Side-chain recognition between an antibody Fv and Psb27

The target is Psb27 from Thermosynechococcus vestitus, a small lipoprotein that assists the assembly of photosystem II.

Target sequence: CANVPTGLTGNFREDTLALISSLREAIALPENDPNKKAAQAEARKKLNDFFALYRRDDSLRSLSSFMTMQTALNSLAGHYSSYPNRPLPEKLKARLEQEFKQVELALDREAKS

Starting antibody Fv: VH: QVQLQESGPGLVKPSETLSLTCTVSGFTLKHQYLHWVRQAPGKGLEWLGVIYGKSFKVYNTPFTSRLTISVDTSKNQFSLKLSSVTAADTAVYYCARGTSLYLTHWGQGTLVTVSS VL: EIVLTQSPDFQSVTPKEKVTITCRASQSVNEFLHWYQQKPDQSPKLLIKHADQLVSGIPSRFSGSGSGTDFTLTINSLEAEDAATYYCQQDLSLDLTFGQGTKLEIK

Predicted structure:
Amino acid sequence: CANVPTGLTGNFREDTLALISSLREAIALPENDPNKKAAQAEARKKLNDFFALYRRDDSLRSLSSFMTMQTALNSLAGHYSSYPNRPLPEKLKARLEQEFKQVELALDREAKS
Amino acid sequence: QVQLQESGPGLVKPSETLSLTCTVSGFTLKHQYLHWVRQAPGKGLEWLGVIYGKSFKVYNTPFTSRLTISVDTSKNQFSLKLSSVTAADTAVYYCARGTSLYLTHWGQGTLVTVSS
Amino acid sequence: EIVLTQSPDFQSVTPKEKVTITCRASQSVNEFLHWYQQKPDQSPKLLIKHADQLVSGIPSRFSGSGSGTDFTLTINSLEAEDAATYYCQQDLSLDLTFGQGTKLEIK
């Protein structure tokens, strides 16, 4: 299917980096920031669109960047499903950031090949 | 061509706020990791912090109480404010663009001297 | 909090020789280690990312190796223009840190 959701480019590297950055921005906002709700909604929409576009792409299943990104996104989705009105724990934020950096490293190595 | 240029006063008095602006061209600021690094005369590089967008900011731990980094996308500028300066803050200040991991493009640097 | 210690601090070098600079991290940084070159009166320039990935446009005489705590920058046939100070930098945590630098001068 050639239909790319609004807000994505269809380029896996670019869309992954954009999603990481959206998530970083949303996570960084204080819980009482008036923009927090909108930033989280925007990030969640981009996450859902990202999965709709890429989860079924067999060429991505062997990529370390994709597998690591899936792990990070599933952890985040699990938190929201189990604790929808609670802030992310600091331990989860730290783990997500480590995984985001691993994705970025993997994307750099995959682009060179 | 990606270019970054620092500007601001070359001399700042102790206890005042050091304020610098980085003006960029060849790219838009909206989706960029923007860093500040400084280098005291004859010394090594010291990372100060990074900003992405309006809310993702990380400051080097010793500077968290004195440092503010901000972005003005309409002017293609991002800025540094370092409060309560002392002579120890005398350095060449660099702005840079990169990823969250490393710095790919650097400004030419501007010397700021903290002195009476 | 992660301290990077470079060796040596200073080295006089002869053109065409092989030069090795080391960087030791106080704890494992995996592959999150990068190298920069700073020539006198110039801004730093990224040479190597992720321990061993040469940046586009950098001469092939430069190479990097290592993982975990011990990393090496190698210049395989030093040229006069390589006289500079070299820095390693880690990014495992969001607090990026640099090593203290290694200055190379031409004999």

The site is largely helical and has two parts. One runs from Ala18 to Ala28 and continues into a loop at Leu29. The other, from Glu97 to Arg109, surrounds the hydrophobic Leu105 with charged side chains. VH covers the first part and VL the second, with CDR-H3 reaching both.

Binder residues are prefixed VH or VL, and residues without a prefix belong to the target. Numbering is sequential along each chain and follows no antibody scheme. All structures and outcomes here are computed predictions, unverified by measurement. Each round tests a substitution in the best design so far, called the reference.

1. VL E31L replaces a CDR-L1 glutamate that forms a salt bridge with Arg109. With this substitution, the predicted association with the target deteriorates sharply, and the starting design remains the reference. The model finds no reliable placement for the variant. Leucine cannot pair with arginine and its branched shape may fit poorly here, although the lost charge alone need not explain so large an effect.

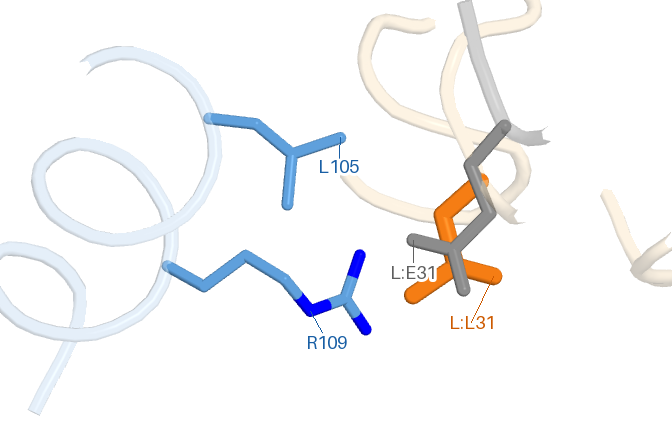
VL E31L is shown by Leu105 and Arg109, with the old side chain gray, the new one orange and target residues blue. Here and below, any dashes link polar atoms that lie close in one sampled model; the discussion ignores those that don't recur across predictions.

2. VH G53K puts lysine in place of a CDR-H2 glycine that only grazes Glu25. In the model, this renders the binder far less sticky toward the target, so glycine stays. The resulting complex is too uncertain for contacts to be assigned. The loop may lack room for a long side chain, or may need a backbone conformation that favors glycine.

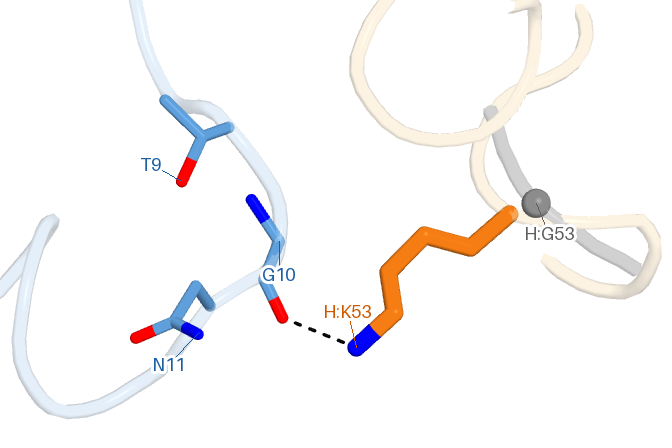
VH G53K is shown with Thr9, Gly10 and Asn11, the old binder overlaid on the new pose.

3. VH S100N alters a CDR-H3 serine that hydrogen-bonds to Arg24 and Glu104 and, through its main chain, to Lys101. Introducing asparagine should make binding much weaker, and it is not kept. No dependable pose emerges. The small hydroxyl links the two parts of the site, and a larger amide probably cannot do so in the same space.

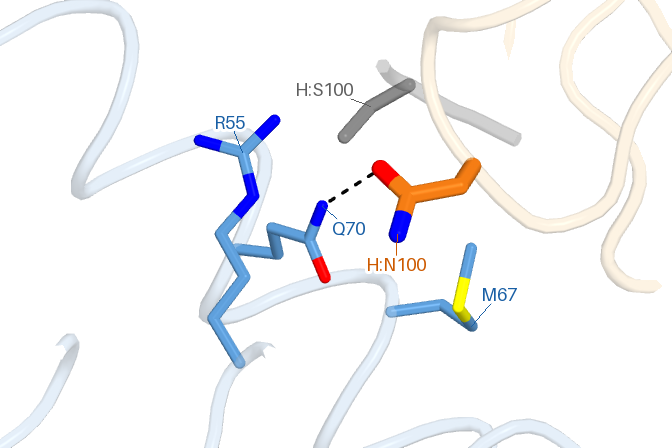
VH S100N is shown with Arg55, Met67 and Gln70, the old binder overlaid on the new pose.

4. VH L101E changes a CDR-H3 leucine that rests against Lys101 and Glu104. The predicted outcome for binding is a steep decline, and the reference stands. The variant cannot be placed with confidence. Leucine probably contacts the hydrocarbon stems of these charged residues, whereas glutamate would be costly to desolvate and could repel Glu104.

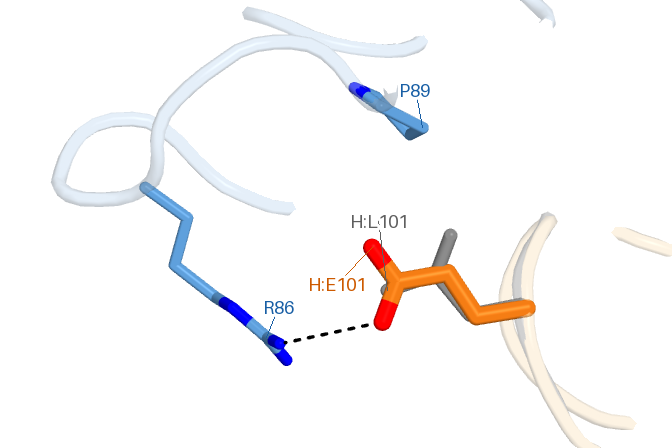
VH L101E is shown with Arg86 and Pro89, the old binder overlaid on the new pose.

5. VL H50K replaces a CDR-L2 histidine that lies against Leu105 and Asp108, hydrogen-bonds to Asp108 and makes a main-chain hydrogen bond to Arg109. Engineered into the reference, the substitution is expected to loosen binding greatly, and it is discarded. The new pose is unreliable. Although lysine could complement the aspartate's charge, it presumably cannot reproduce the ring's combination of flat surface and directed hydrogen bonding.

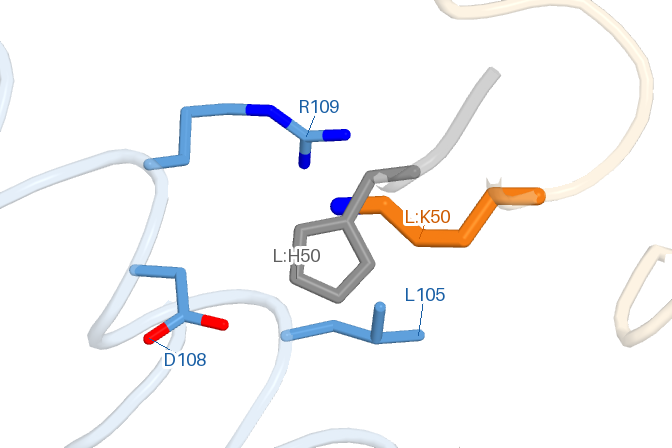
VL H50K is shown with Leu105, Asp108 and Arg109.

6. VL A51V enlarges a CDR-L2 alanine that has no persistent contact with the target. With valine, the binder is predicted to hold the target more firmly, and this variant becomes the reference. Valine makes no lasting contact either, although VH Tyr33 gains packing against Arg24. The contacts offer no direct explanation; the branched side chain may steady its own loop.

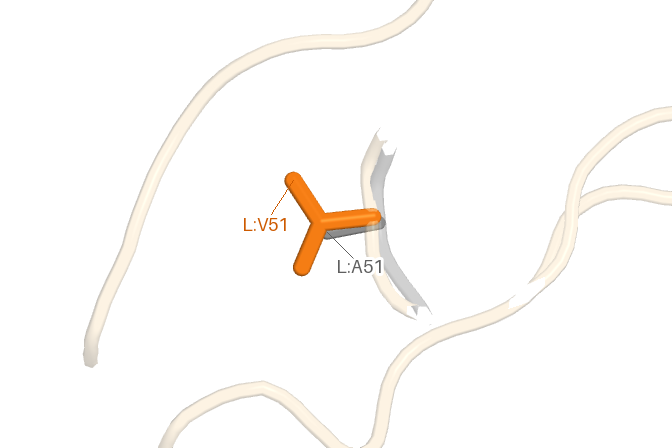
VL A51V is shown with no target residue near enough to draw.

7. VL Q53M exchanges a CDR-L2 glutamine that hydrogen-bonds to the backbone of Asp108 and leans on Lys112. With methionine, the modelled association improves, and the substitution is carried forward. The new side chain lies along Asp108 and Arg109. Flexible nonpolar packing may be worth more here than a hydrogen bond for which water can compete.

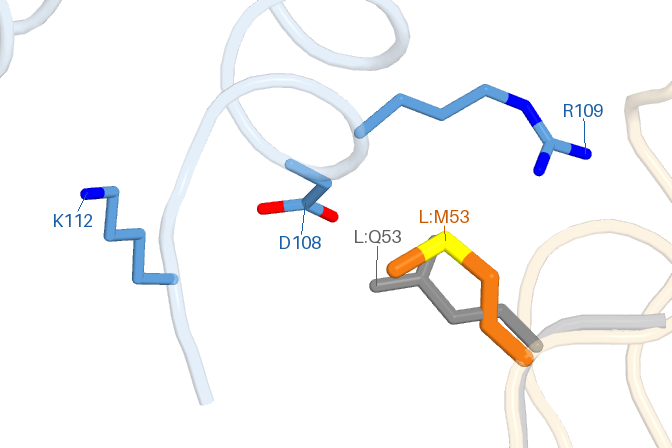
VL Q53M is shown with Asp108, Arg109 and Lys112.

8. VL K49H changes a framework lysine in marginal contact with Asp108. In the model, histidine renders the binder much less sticky, so lysine is retained. The ring settles against Asp108, and several VH contacts shift: VH Tyr33 trades its hydrogen bond to Ser21 for one to Glu104, while VH Tyr52 and VH Ser55 lose contacts with Glu25. Removing a positive charge near Asp108 may disturb the seating of the whole Fv.

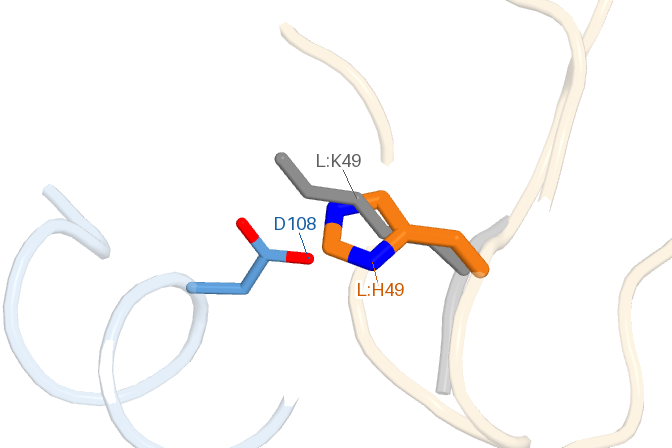
VL K49H is shown with Asp108.

9. VH S55M replaces a CDR-H2 serine that hydrogen-bonds to the backbone of Glu25 and touches Leu29. Adding methionine should leave binding about the same, and the reference is unchanged. Methionine spreads over Glu25, Ala28, Leu29 and Pro30, with a main-chain hydrogen bond to Glu25. However, VH Tyr52 and VH Phe56 lose their packing against Glu25, so gains and losses plausibly cancel.

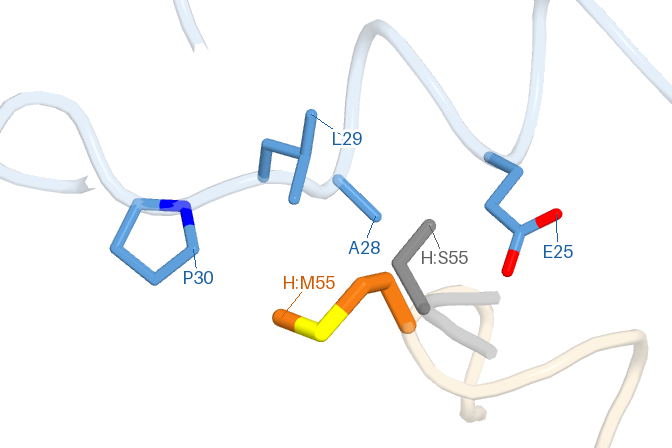
VH S55M is shown with Glu25, Ala28, Leu29 and Pro30.

10. VL D52K reverses the charge of a CDR-L2 aspartate that forms a salt bridge with Arg109. The computed outcome for binding is a probable decline, and aspartate stays. Lysine finds no stable partner, VL His50 loses its bond to Arg109, and VL Met53 leaves Asp108. A positive charge likely suits the arginine's surroundings poorly, though a new salt bridge between VL Lys49 and Asp108 may compensate in part.

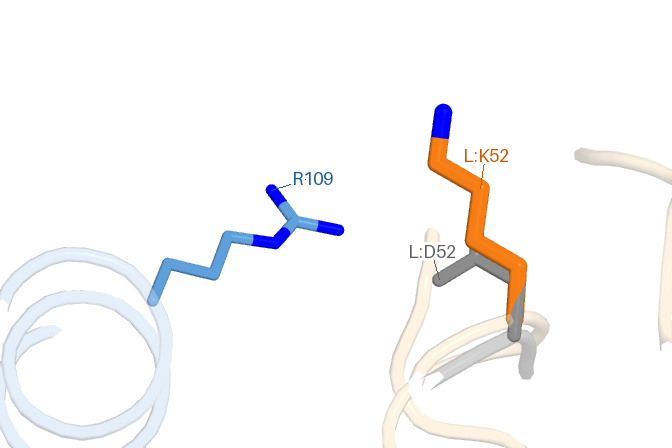
VL D52K is shown with Arg109.

11. VH K54Y replaces a CDR-H2 lysine whose main chain hydrogen-bonds to Glu25. Built into the reference, the substitution is predicted to roughly preserve binding, and it is not adopted. Tyrosine keeps that bond and adds contact with Leu29. Elsewhere, VH Leu101 gains packing against Leu105 while VL Met53 loses it against Asp108. The position may be tolerant because its hydrogen bond needs no particular side chain.

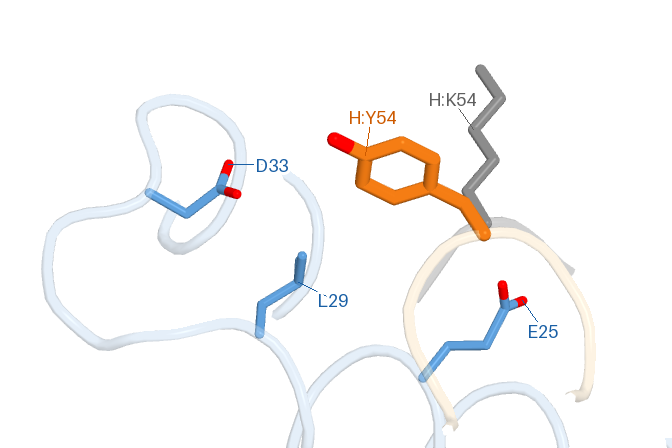
VH K54Y is shown with Glu25, Leu29 and Asp33.

12. VH F56Y adds a hydroxyl to a CDR-H2 phenylalanine that lies against Arg24 and Glu25. With tyrosine, the binder is expected to hold the target slightly more firmly, and the variant becomes the reference. The ring keeps the same partners, so the contacts do not explain the small gain. A polar tip may simply suit these charged surroundings.

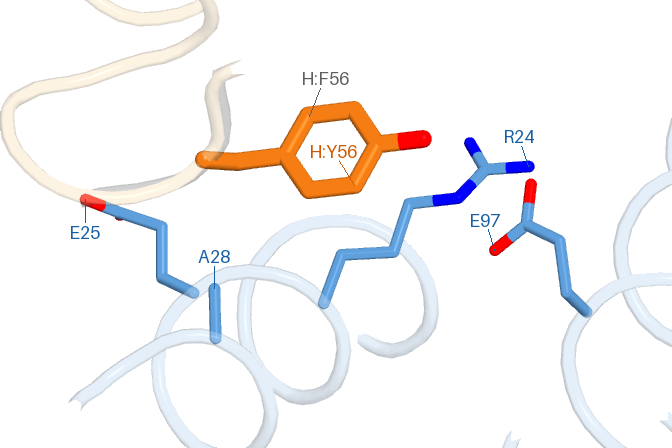
VH F56Y is shown with Arg24, Glu25, Ala28 and Glu97.

13. VH Y52H substitutes a smaller ring for a CDR-H2 tyrosine resting on Ser21 and Glu25. With histidine, the predicted association seems to hold, and the reference stays as it is. Histidine touches and hydrogen-bonds to Ser21 but no longer covers Glu25. VH His31 also gains a hydrogen bond to Ser21, while VH Tyr33 loses its own. The contacts appear to be redistributed with little net benefit.

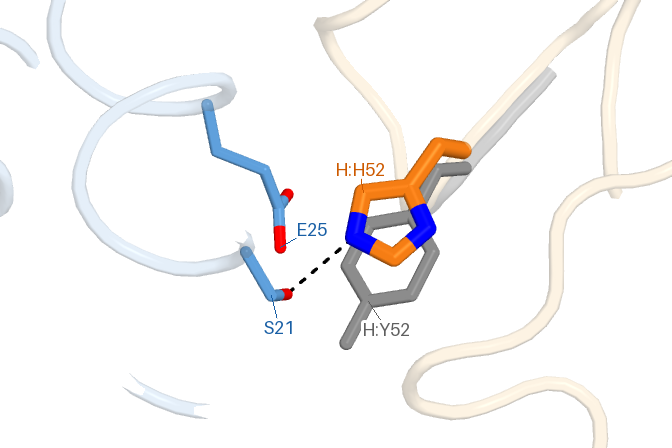
VH Y52H is shown with Ser21 and Glu25.

14. VH Y52L gives the same position an aliphatic side chain in place of the ring that meets Ser21 and Glu25. In the model, leucine renders the binder stickier, and it joins the reference. It fits against Ser21, Arg24 and Glu25, while VH His31 gains contact with Ala18 and Ser21. VH Tyr56 trades Glu25 for Ala28, and VH Lys54 loses its bond to Glu25. A compact nonpolar group may let VH sit more snugly on the helix than either ring does.

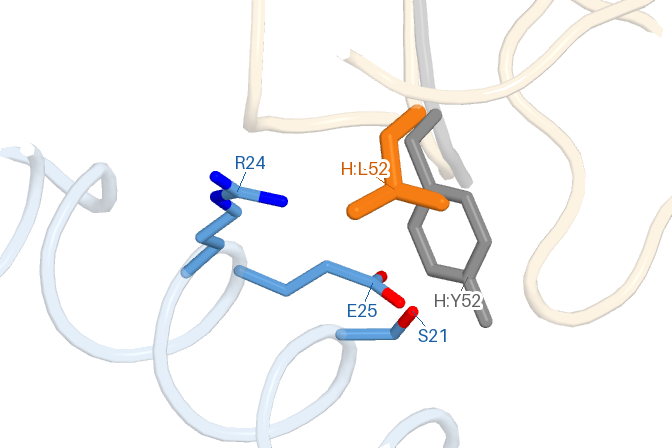
VH Y52L is shown with Ser21, Arg24 and Glu25.

15. VL M53Y replaces the CDR-L2 methionine lying along Asp108 and Arg109. Introducing tyrosine should make little difference to binding, and methionine is kept. The ring only brushes Asp108, Arg109, Ala111 and Ser113, while VH Tyr56 regains contact with Glu25. This edge of the site may accept a sizable, mostly nonpolar side chain without demanding an exact fit.

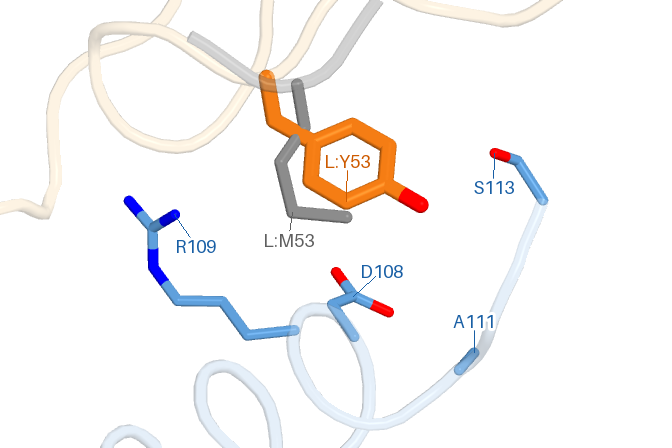
VL M53Y is shown with Asp108, Arg109, Ala111 and Ser113.

16. VL L92Q changes a CDR-L3 leucine whose main chain hydrogen-bonds to Gln98. The predicted outcome for binding is a decline, and leucine remains. Glutamine bonds to Gln98 through its side chain. Despite some gains elsewhere, VH Leu52 loses its packing against Arg24, VH Ser100 its hydrogen bond to Arg24, and VH Tyr56 a hydrogen bond to Glu97. The new polar contact may come at the price of displacing the center of the interface.

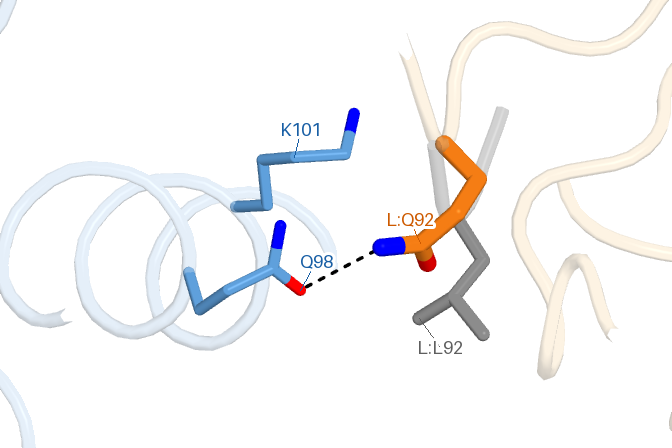
VL L92Q is shown with Gln98 and Lys101.

17. VL E31M returns to the CDR-L1 glutamate paired with Arg109. Engineered into the reference, methionine is expected to leave binding largely intact, and the reference keeps glutamate. Methionine makes only glancing contact with Leu105 and Arg109, while VH Tyr102 gains packing against Asp108. The salt bridge thus appears dispensable in this setting. The contrast with leucine in round 1 could reflect methionine's flexibility or the substitutions adopted since.

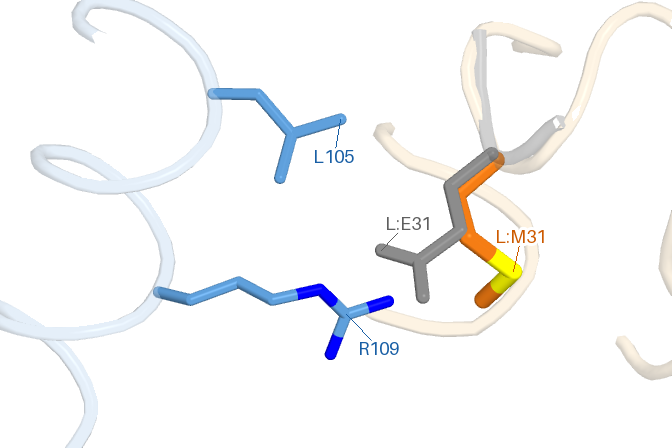
VL E31M is shown with Leu105 and Arg109.

18. VH S100Y puts an aromatic ring in place of the CDR-H3 serine that hydrogen-bonds to Arg24 and Glu104. With tyrosine, the binder is predicted to hold the target less firmly, and serine is retained. The ring lies against Arg24, Glu97 and Lys101 but makes neither hydrogen bond. Together with the asparagine result, this suggests that the position needs a small, precisely placed polar group.

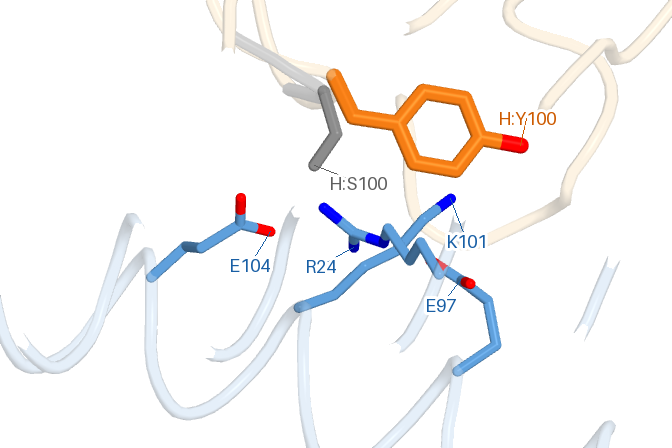
VH S100Y is shown with Arg24, Glu97, Lys101 and Glu104.

The best design overall is the reference established in round 14, which carries VL A51V, VL Q53M, VH F56Y and VH Y52L. Its predicted binding is far better than that of the start, and its interface is modelled with confidence.

Final sequence: VH: QVQLQESGPGLVKPSETLSLTCTVSGFTLKHQYLHWVRQAPGKGLEWLGVILGKSYKVYNTPFTSRLTISVDTSKNQFSLKLSSVTAADTAVYYCARGTSLYLTHWGQGTLVTVSS VL: EIVLTQSPDFQSVTPKEKVTITCRASQSVNEFLHWYQQKPDQSPKLLIKHVDMLVSGIPSRFSGSGSGTDFTLTINSLEAEDAATYYCQQDLSLDLTFGQGTKLEIK

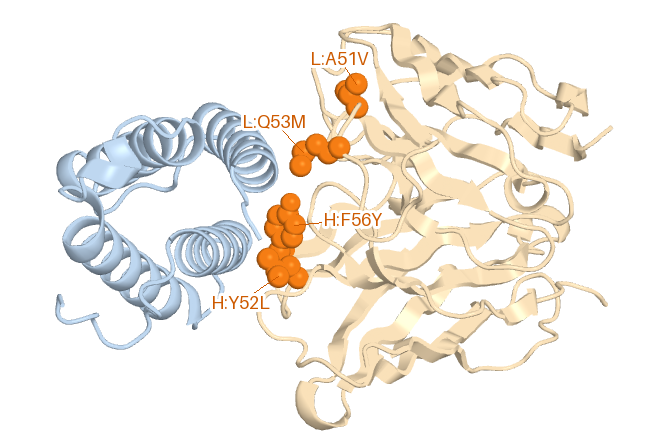
The whole final complex is shown with the target pale blue, the binder pale orange and side chains that differ from the start as orange spheres.

At the center of this site, the predictions favor a small hydroxyl at VH 100 to link Arg24 with Glu104, and a nonpolar side chain at VH 101 against Lys101 and Glu104. On the first helix, they favor leucine at VH 52 and, slightly, tyrosine at VH 56. Around Leu105, Asp108 and Arg109, they favor lysine at VL 49, histidine at VL 50, probably an acid at VL 52, and methionine or tyrosine at VL 53. VH Gly53, VL Val51 and VL Leu92 are preferred despite little side-chain contact, perhaps because they shape their loops. VH Tyr33, VH Tyr102 and VL Phe32 also carry the modelled interface, though no round tests them.

VH 54 and VH 55 tolerate the larger side chains tried, without predicted gain, and VL 31 accepts methionine in the final design although leucine fares badly in the starting one. The changes to avoid are added bulk at VH 100, lysine at VH 53 or VL 50, an acid at VH 101, and the loss of lysine at VL 49. Although the target surface is highly charged, the predictions tend to reward well-fitted nonpolar packing around the central hydrogen bonds more than additional charged or polar contacts.